The starting design is a 72-residue helical minibinder that lies against the helices of its target, a CsbD family protein from Sporosarcina.

Target: MLEGFLIDLKKRAEKSIIQGAVANAMTSKIVRNHKETEKNIEIECSTIKEKMNDVSVNLGGAVKGRFGENVRKSIKIQSEKINELQ

Starting design: SPTTQIAIIYNAFALNEAIIESVPKGEATEEEVKKVIDAIIKLAGDDEEAKKLAKELGERSLELYRKLKAAN

The two are predicted to dock like this:
């Protein structure tokens, strides 16, 4: 289930598709069809979001200008798309 | 770990979106892009599969930067 989603996500990333929108309804159905409890999915999504935020923190002051601001904004936007896996 | 790899991929999406937004405006340098890539690679820790993924996606982000830079 999560492995199937990861495989599809890797294929998108390998093709260098740059789209802000998270996957389609099929991705959500794959996650839901294999989960045994909604609590397990919520925990995994929270973990992914924490790990994404670690990148923003690890950048710290290393990238301070407009680009750094845009990166952190984009991380926030992509992190919110993780909620759509729920 | 799958959660680490998913986080890496979504951060790579975020980096690419920031590159697309920033490069035409002259607001990104290659050094800055590499610093973000390094931060994403660090997320992998000792997970060799995640590290390989982060490096591969980082190279694609650099390619995107260079193509956009050359076009602008």

The structures here are predictions, and every effect on binding is judged from them by computation, without measurement.

Binder helix 1 runs along the target: T3 and I6 meet target I48, Y10 rests on target M52, Q78 and I82, and L15, A18, I19 and S22 gather around target F67. Binder T4 and S22 hydrogen-bond to target K51 and N70, respectively. Helix 2 covers target V55, L59 and V63. All mutations are in the binder, and each variant is compared with the baseline, the best design so far.

## Variant 1

How does Y10L+I40V affect predicted binding?

Result: It is reduced. Leucine at binder position 10 keeps target M52 and I82 and touches L9, but loses Q78. In helix 2, the shorter V40 only grazes target V55. Either loss of packing could be responsible.

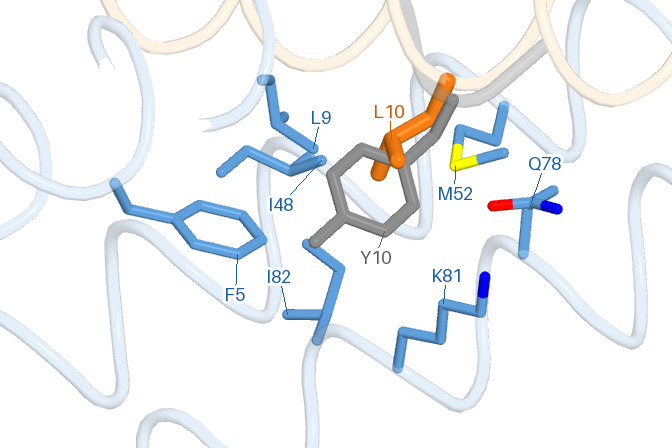
Y10L beside target M52, Q78 and I82, with the old side chain gray, the new one orange and target residues blue. Dashes in these pictures mark polar contacts in a single prediction; some don't hold up in repeat predictions, and the text doesn't count them.

## Variant 2

What happens with Y10L+S22M?

Result: Predicted affinity falls. Binder L10 again misses target Q78. Methionine at binder position 22 spreads over target R66, F67 and N70 but cannot make serine's hydrogen bond. Binder E21 bonds to target N70 instead, apparently without making up the difference.

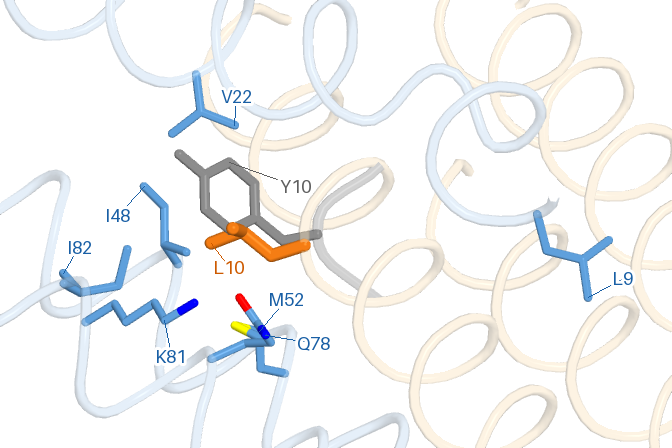
Y10L with target V22, M52, Q78 and I82.

## Variant 3

Does E21T+V36Y help or hurt?

Result: The variant is far less likely to bind, by the model. Binder position 21 only brushes target N70 either way. Y36 keeps valine's contacts with target L59 and V71 and adds V55 and I75, but its large ring and polar hydroxyl may fit this hydrophobic pocket poorly.

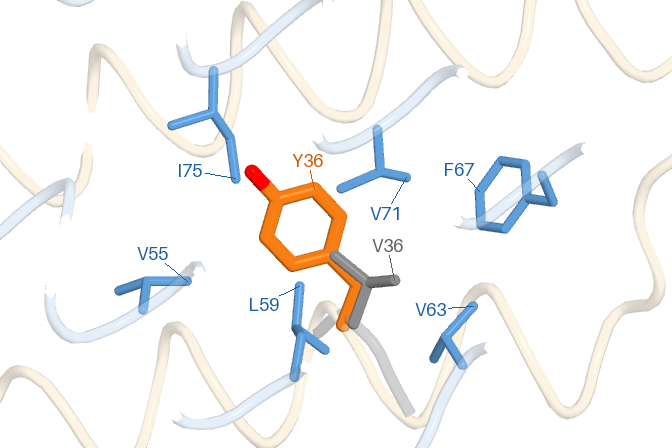
V36Y among target V55, L59, V71 and I75.

## Variant 4

What does Y10K+E27D do?

Result: Predicted affinity decreases. The binder shifts, and its K10 touches target M52 and I82 but not Q78. A flexible, charged chain is probably a poor substitute for a ring here. In the binder's loop, D27 retains the contact with target R66.

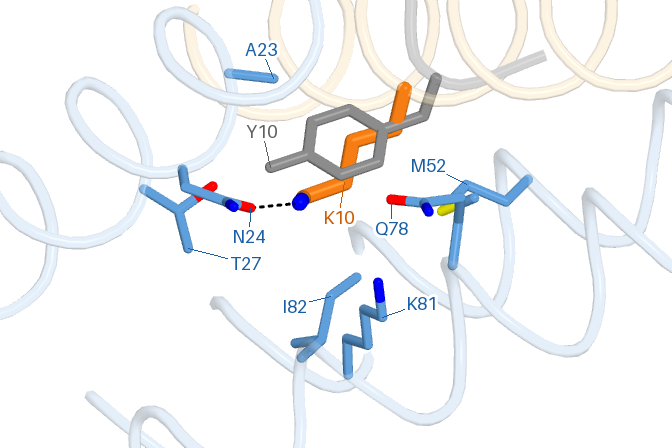
Y10K near target M52, Q78 and I82.

## Variant 5

How does I9K+L15F compare with the baseline?

Result: Predicted binding is essentially unchanged. Binder position 9 has no stable contact before or after. F15 keeps target F67 and reaches V71, so there seems to be room for a ring, though no net benefit. The starting design remains the baseline.

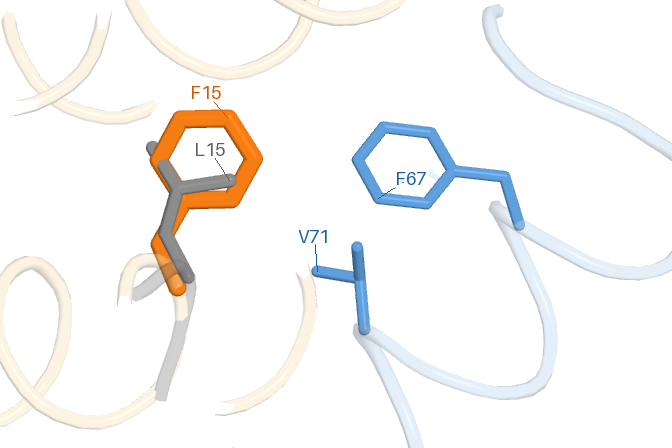
L15F next to target F67 and V71.

## Variant 6

What follows from A18P+I19Q?

Result: Predicted affinity falls sharply, and the binder can no longer be placed reliably. Binder A18 and I19 both sit against target F67 in the baseline. Proline tends to disrupt a helix and glutamine makes a hydrophobic contact polar, so either could be at fault.

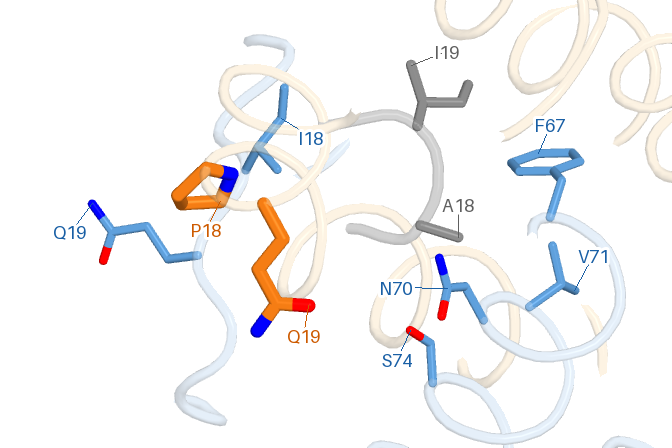
A18P+I19Q laid onto the baseline pose, near target F67, N70 and V71.

## Variant 7

Is Y10K+R60E more or less likely to bind?

Result: Less likely, by the model. The binder shifts, its K10 hydrogen-bonds to target N24, and E60 in helix 3 forms a salt bridge with target K15. These gains do not appear to offset the lost packing of binder positions 10 and 14 on target Q78.

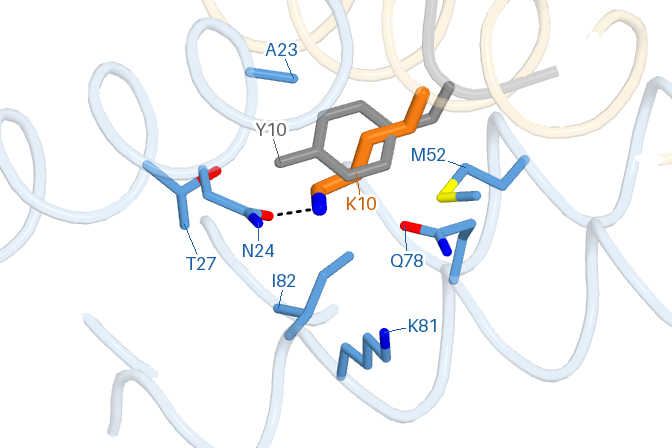
Y10K with target A23, N24, M52 and I82.

## Variant 8

Where does N16L+L57V take predicted affinity?

Result: It decreases. Neither binder position has a steady contact in the baseline. Now L16 meets target L2 and E3, and V57 grazes target L6. Binder T4 loses its hydrogen bond to target K51, which may matter more than these contacts near the target's N terminus.

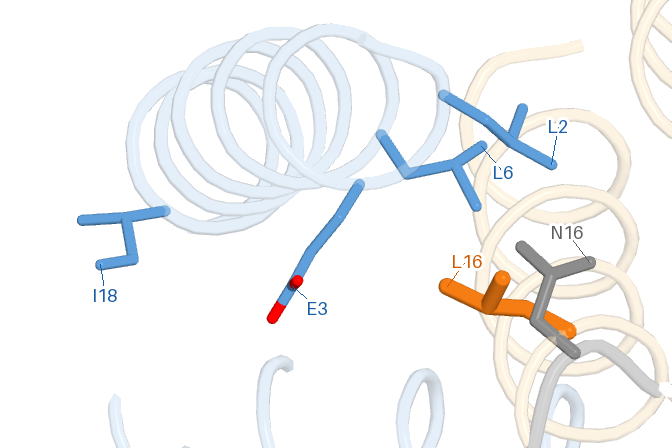
N16L beside target L2 and E3.

## Variant 9

What is the effect of Q5S+A18Y?

Result: Predicted binding is greatly reduced, with no trustworthy placement of the binder. Binder Q5 has no lasting contact to lose, whereas A18 nestles against target F67, N70 and V71. The likelier explanation is that tyrosine is too large for that space.

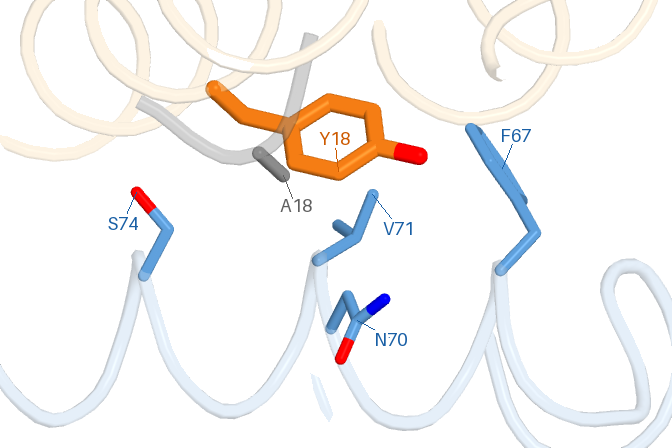
A18Y with target F67, N70, V71 and S74.

## Variant 10

How does I6A+Y10Q fare?

Result: Predicted affinity falls. Binder A6 still touches target I48, and binder Q10 keeps target M52 and I82 but not Q78. Both side chains offer less hydrophobic surface than before, which may explain why the binder moves.

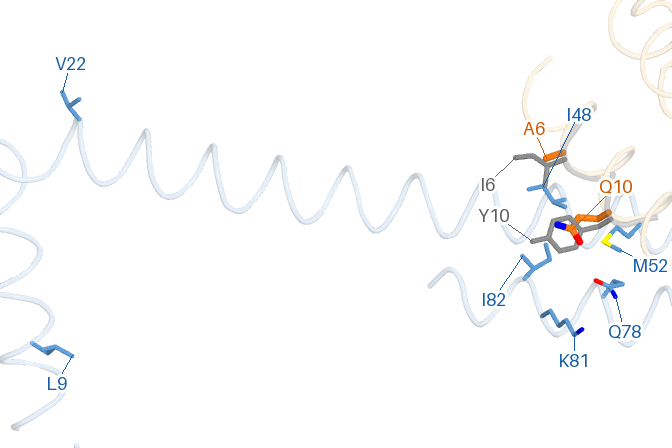
Y10Q+I6A near target I48, M52, Q78 and I82.

## Variant 11

What does the model make of A7H+N11L?

Result: Predicted affinity decreases steeply. Binder H7 adds target I48 to its contact with K51, while L11 keeps target V55 and trades M52 for I75. The pose changes: binder T3 and I6 leave target I48, and T4 loses its hydrogen bond. Histidine may be wedging the start of helix 1 away, though the pair cannot be separated here.

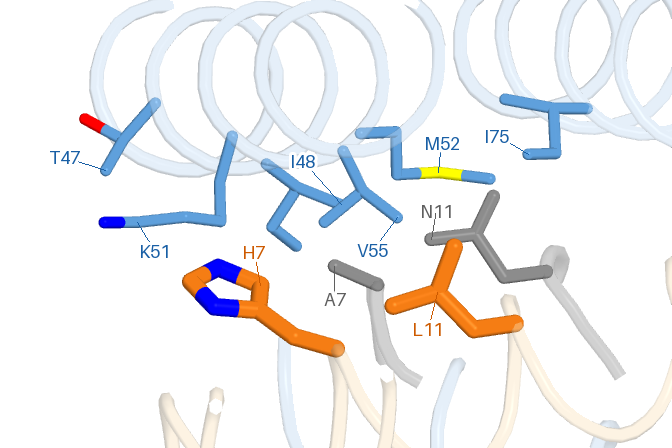
N11L+A7H among target I48, K51, M52, V55 and I75.

## Variant 12

Does F13N+L68F change predicted binding?

Result: Yes, it is improved, and this variant becomes the baseline. Binder N13 only skims target Q78, where phenylalanine packed, and position 68 in helix 3 stays out of steady contact. Binder Y10 gains target K81, but the contacts do not clearly explain the improvement or credit either mutation.

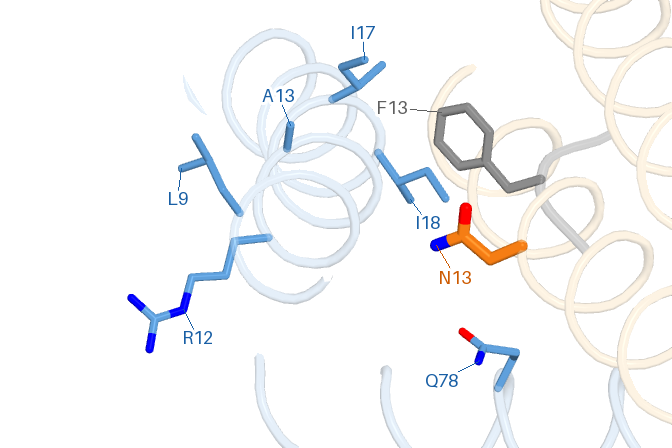
F13N with target Q78 and nearby L9, R12 and I17.

## Variant 13

On this baseline, what does A39Y+R60I do?

Result: The design is much less likely to bind, by the model. Binder A39 lightly touches target V55 and L59, whereas Y39 lies on N58 and A62. I60 grazes target L9 and Q19. The binder shifts and its Y10 loses target K81, perhaps because the new ring crowds helix 2.

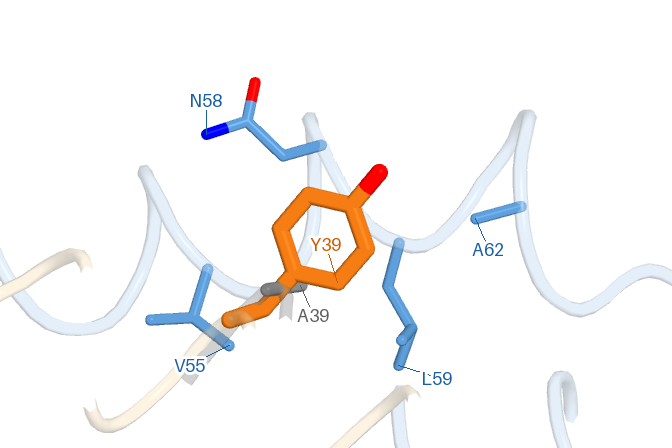
A39Y beside target V55, N58, L59 and A62.

## Variant 14

How does predicted affinity respond to E27F+A39I?

Result: It stays about level, so the baseline stands. Binder F27 rests on target R66 as glutamate did. I39 packs more fully than alanine, against target V55, N58 and L59, yet the pair brings no net gain.

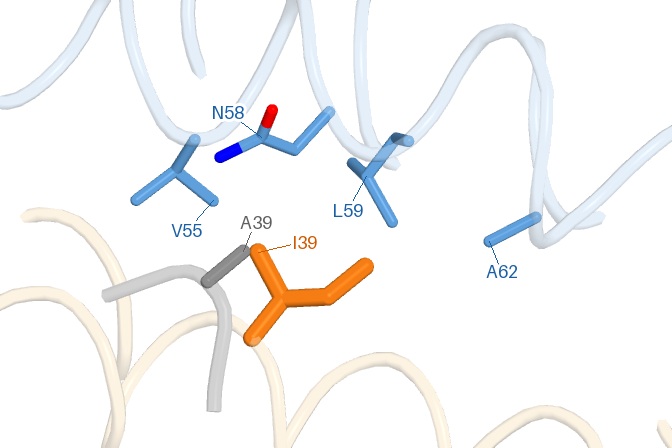
A39I against target V55, N58 and L59.

## Variant 15

What comes of Y10I+E32L?

Result: Predicted binding is strongly reduced. Binder I10 holds target M52 and Q78 but loses K81 and I82, suggesting that it lacks tyrosine's reach. Binder L32 meets target V63 and F67 as glutamate did, although removing the charge could also contribute.

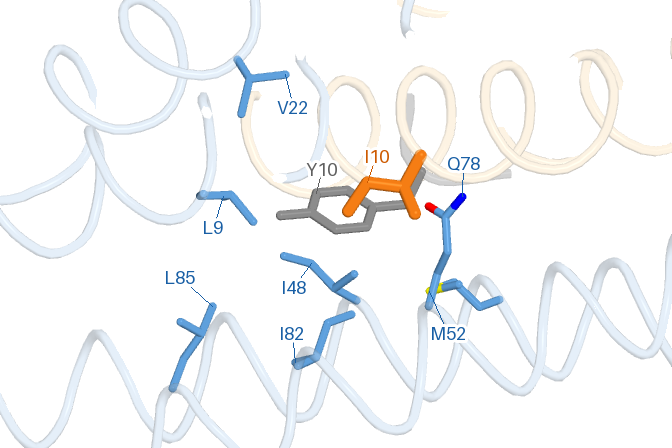
Y10I with target M52, Q78 and I82.

## Variant 16

What happens with N11L+A39E?

Result: Predicted affinity rises, and both mutations are carried forward. Binder L11 keeps target M52 and V55 and adds I75, plausibly suiting this hydrophobic patch better than polar asparagine. Binder E39 packs against target L59 and A62, with no salt bridge. Neither mutation is tested alone, but the gain suggests that A7H was the main problem in variant 11.

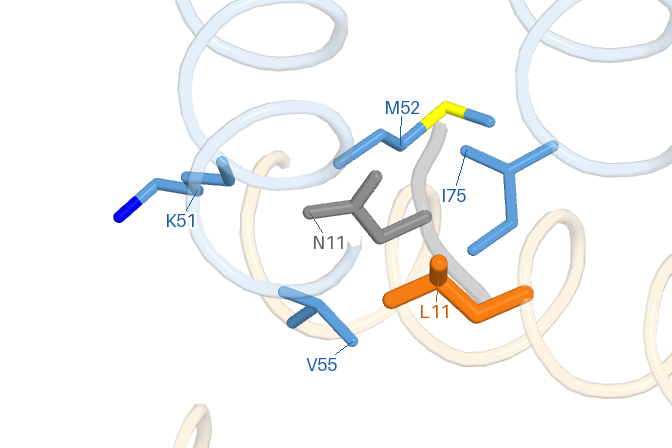
N11L among target M52, V55 and I75.

## What the target wants

The best design is variant 16, carrying N11L+F13N+A39E+L68F. Its modelled interface is confident, and its predicted binding is much improved over the start.

Final design: SPTTQIAIIYLANALNEAIIESVPKGEATEEEVKKVIDEIIKLAGDDEEAKKLAKELGERSLELYRKFKAAN

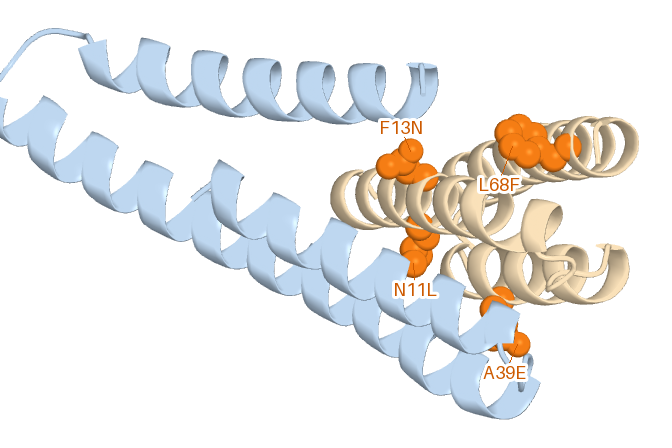
The final complex, with the target pale blue, the binder pale orange and side chains that differ from the start as orange spheres.

Because mutations come in pairs, the preferences at single positions are inferences. On binder helix 1, the predictions favor tyrosine at position 10, spanning target M52, Q78 and I82. Every variant with leucine, lysine, glutamine or isoleucine there does worse. They also favor leucine at 11 against target M52, V55 and I75, and small alanines at 7 and 18, where the helix lies close to the target.

Around target F67, the favored binder has hydrophobic residues at 15 and 19, with leucine or phenylalanine acceptable at 15. Binder T4 and S22 supply hydrogen bonds to target K51 and N70. On helix 2, compact V36 suits target L59 and V71, while position 39 accepts alanine, isoleucine or glutamate.

The predictions disfavor proline within helix 1 and bulky rings at binder positions 7, 18, 36 and 39. Extra contacts alone are a poor guide, as variants that gain them while shifting the binder lose predicted affinity.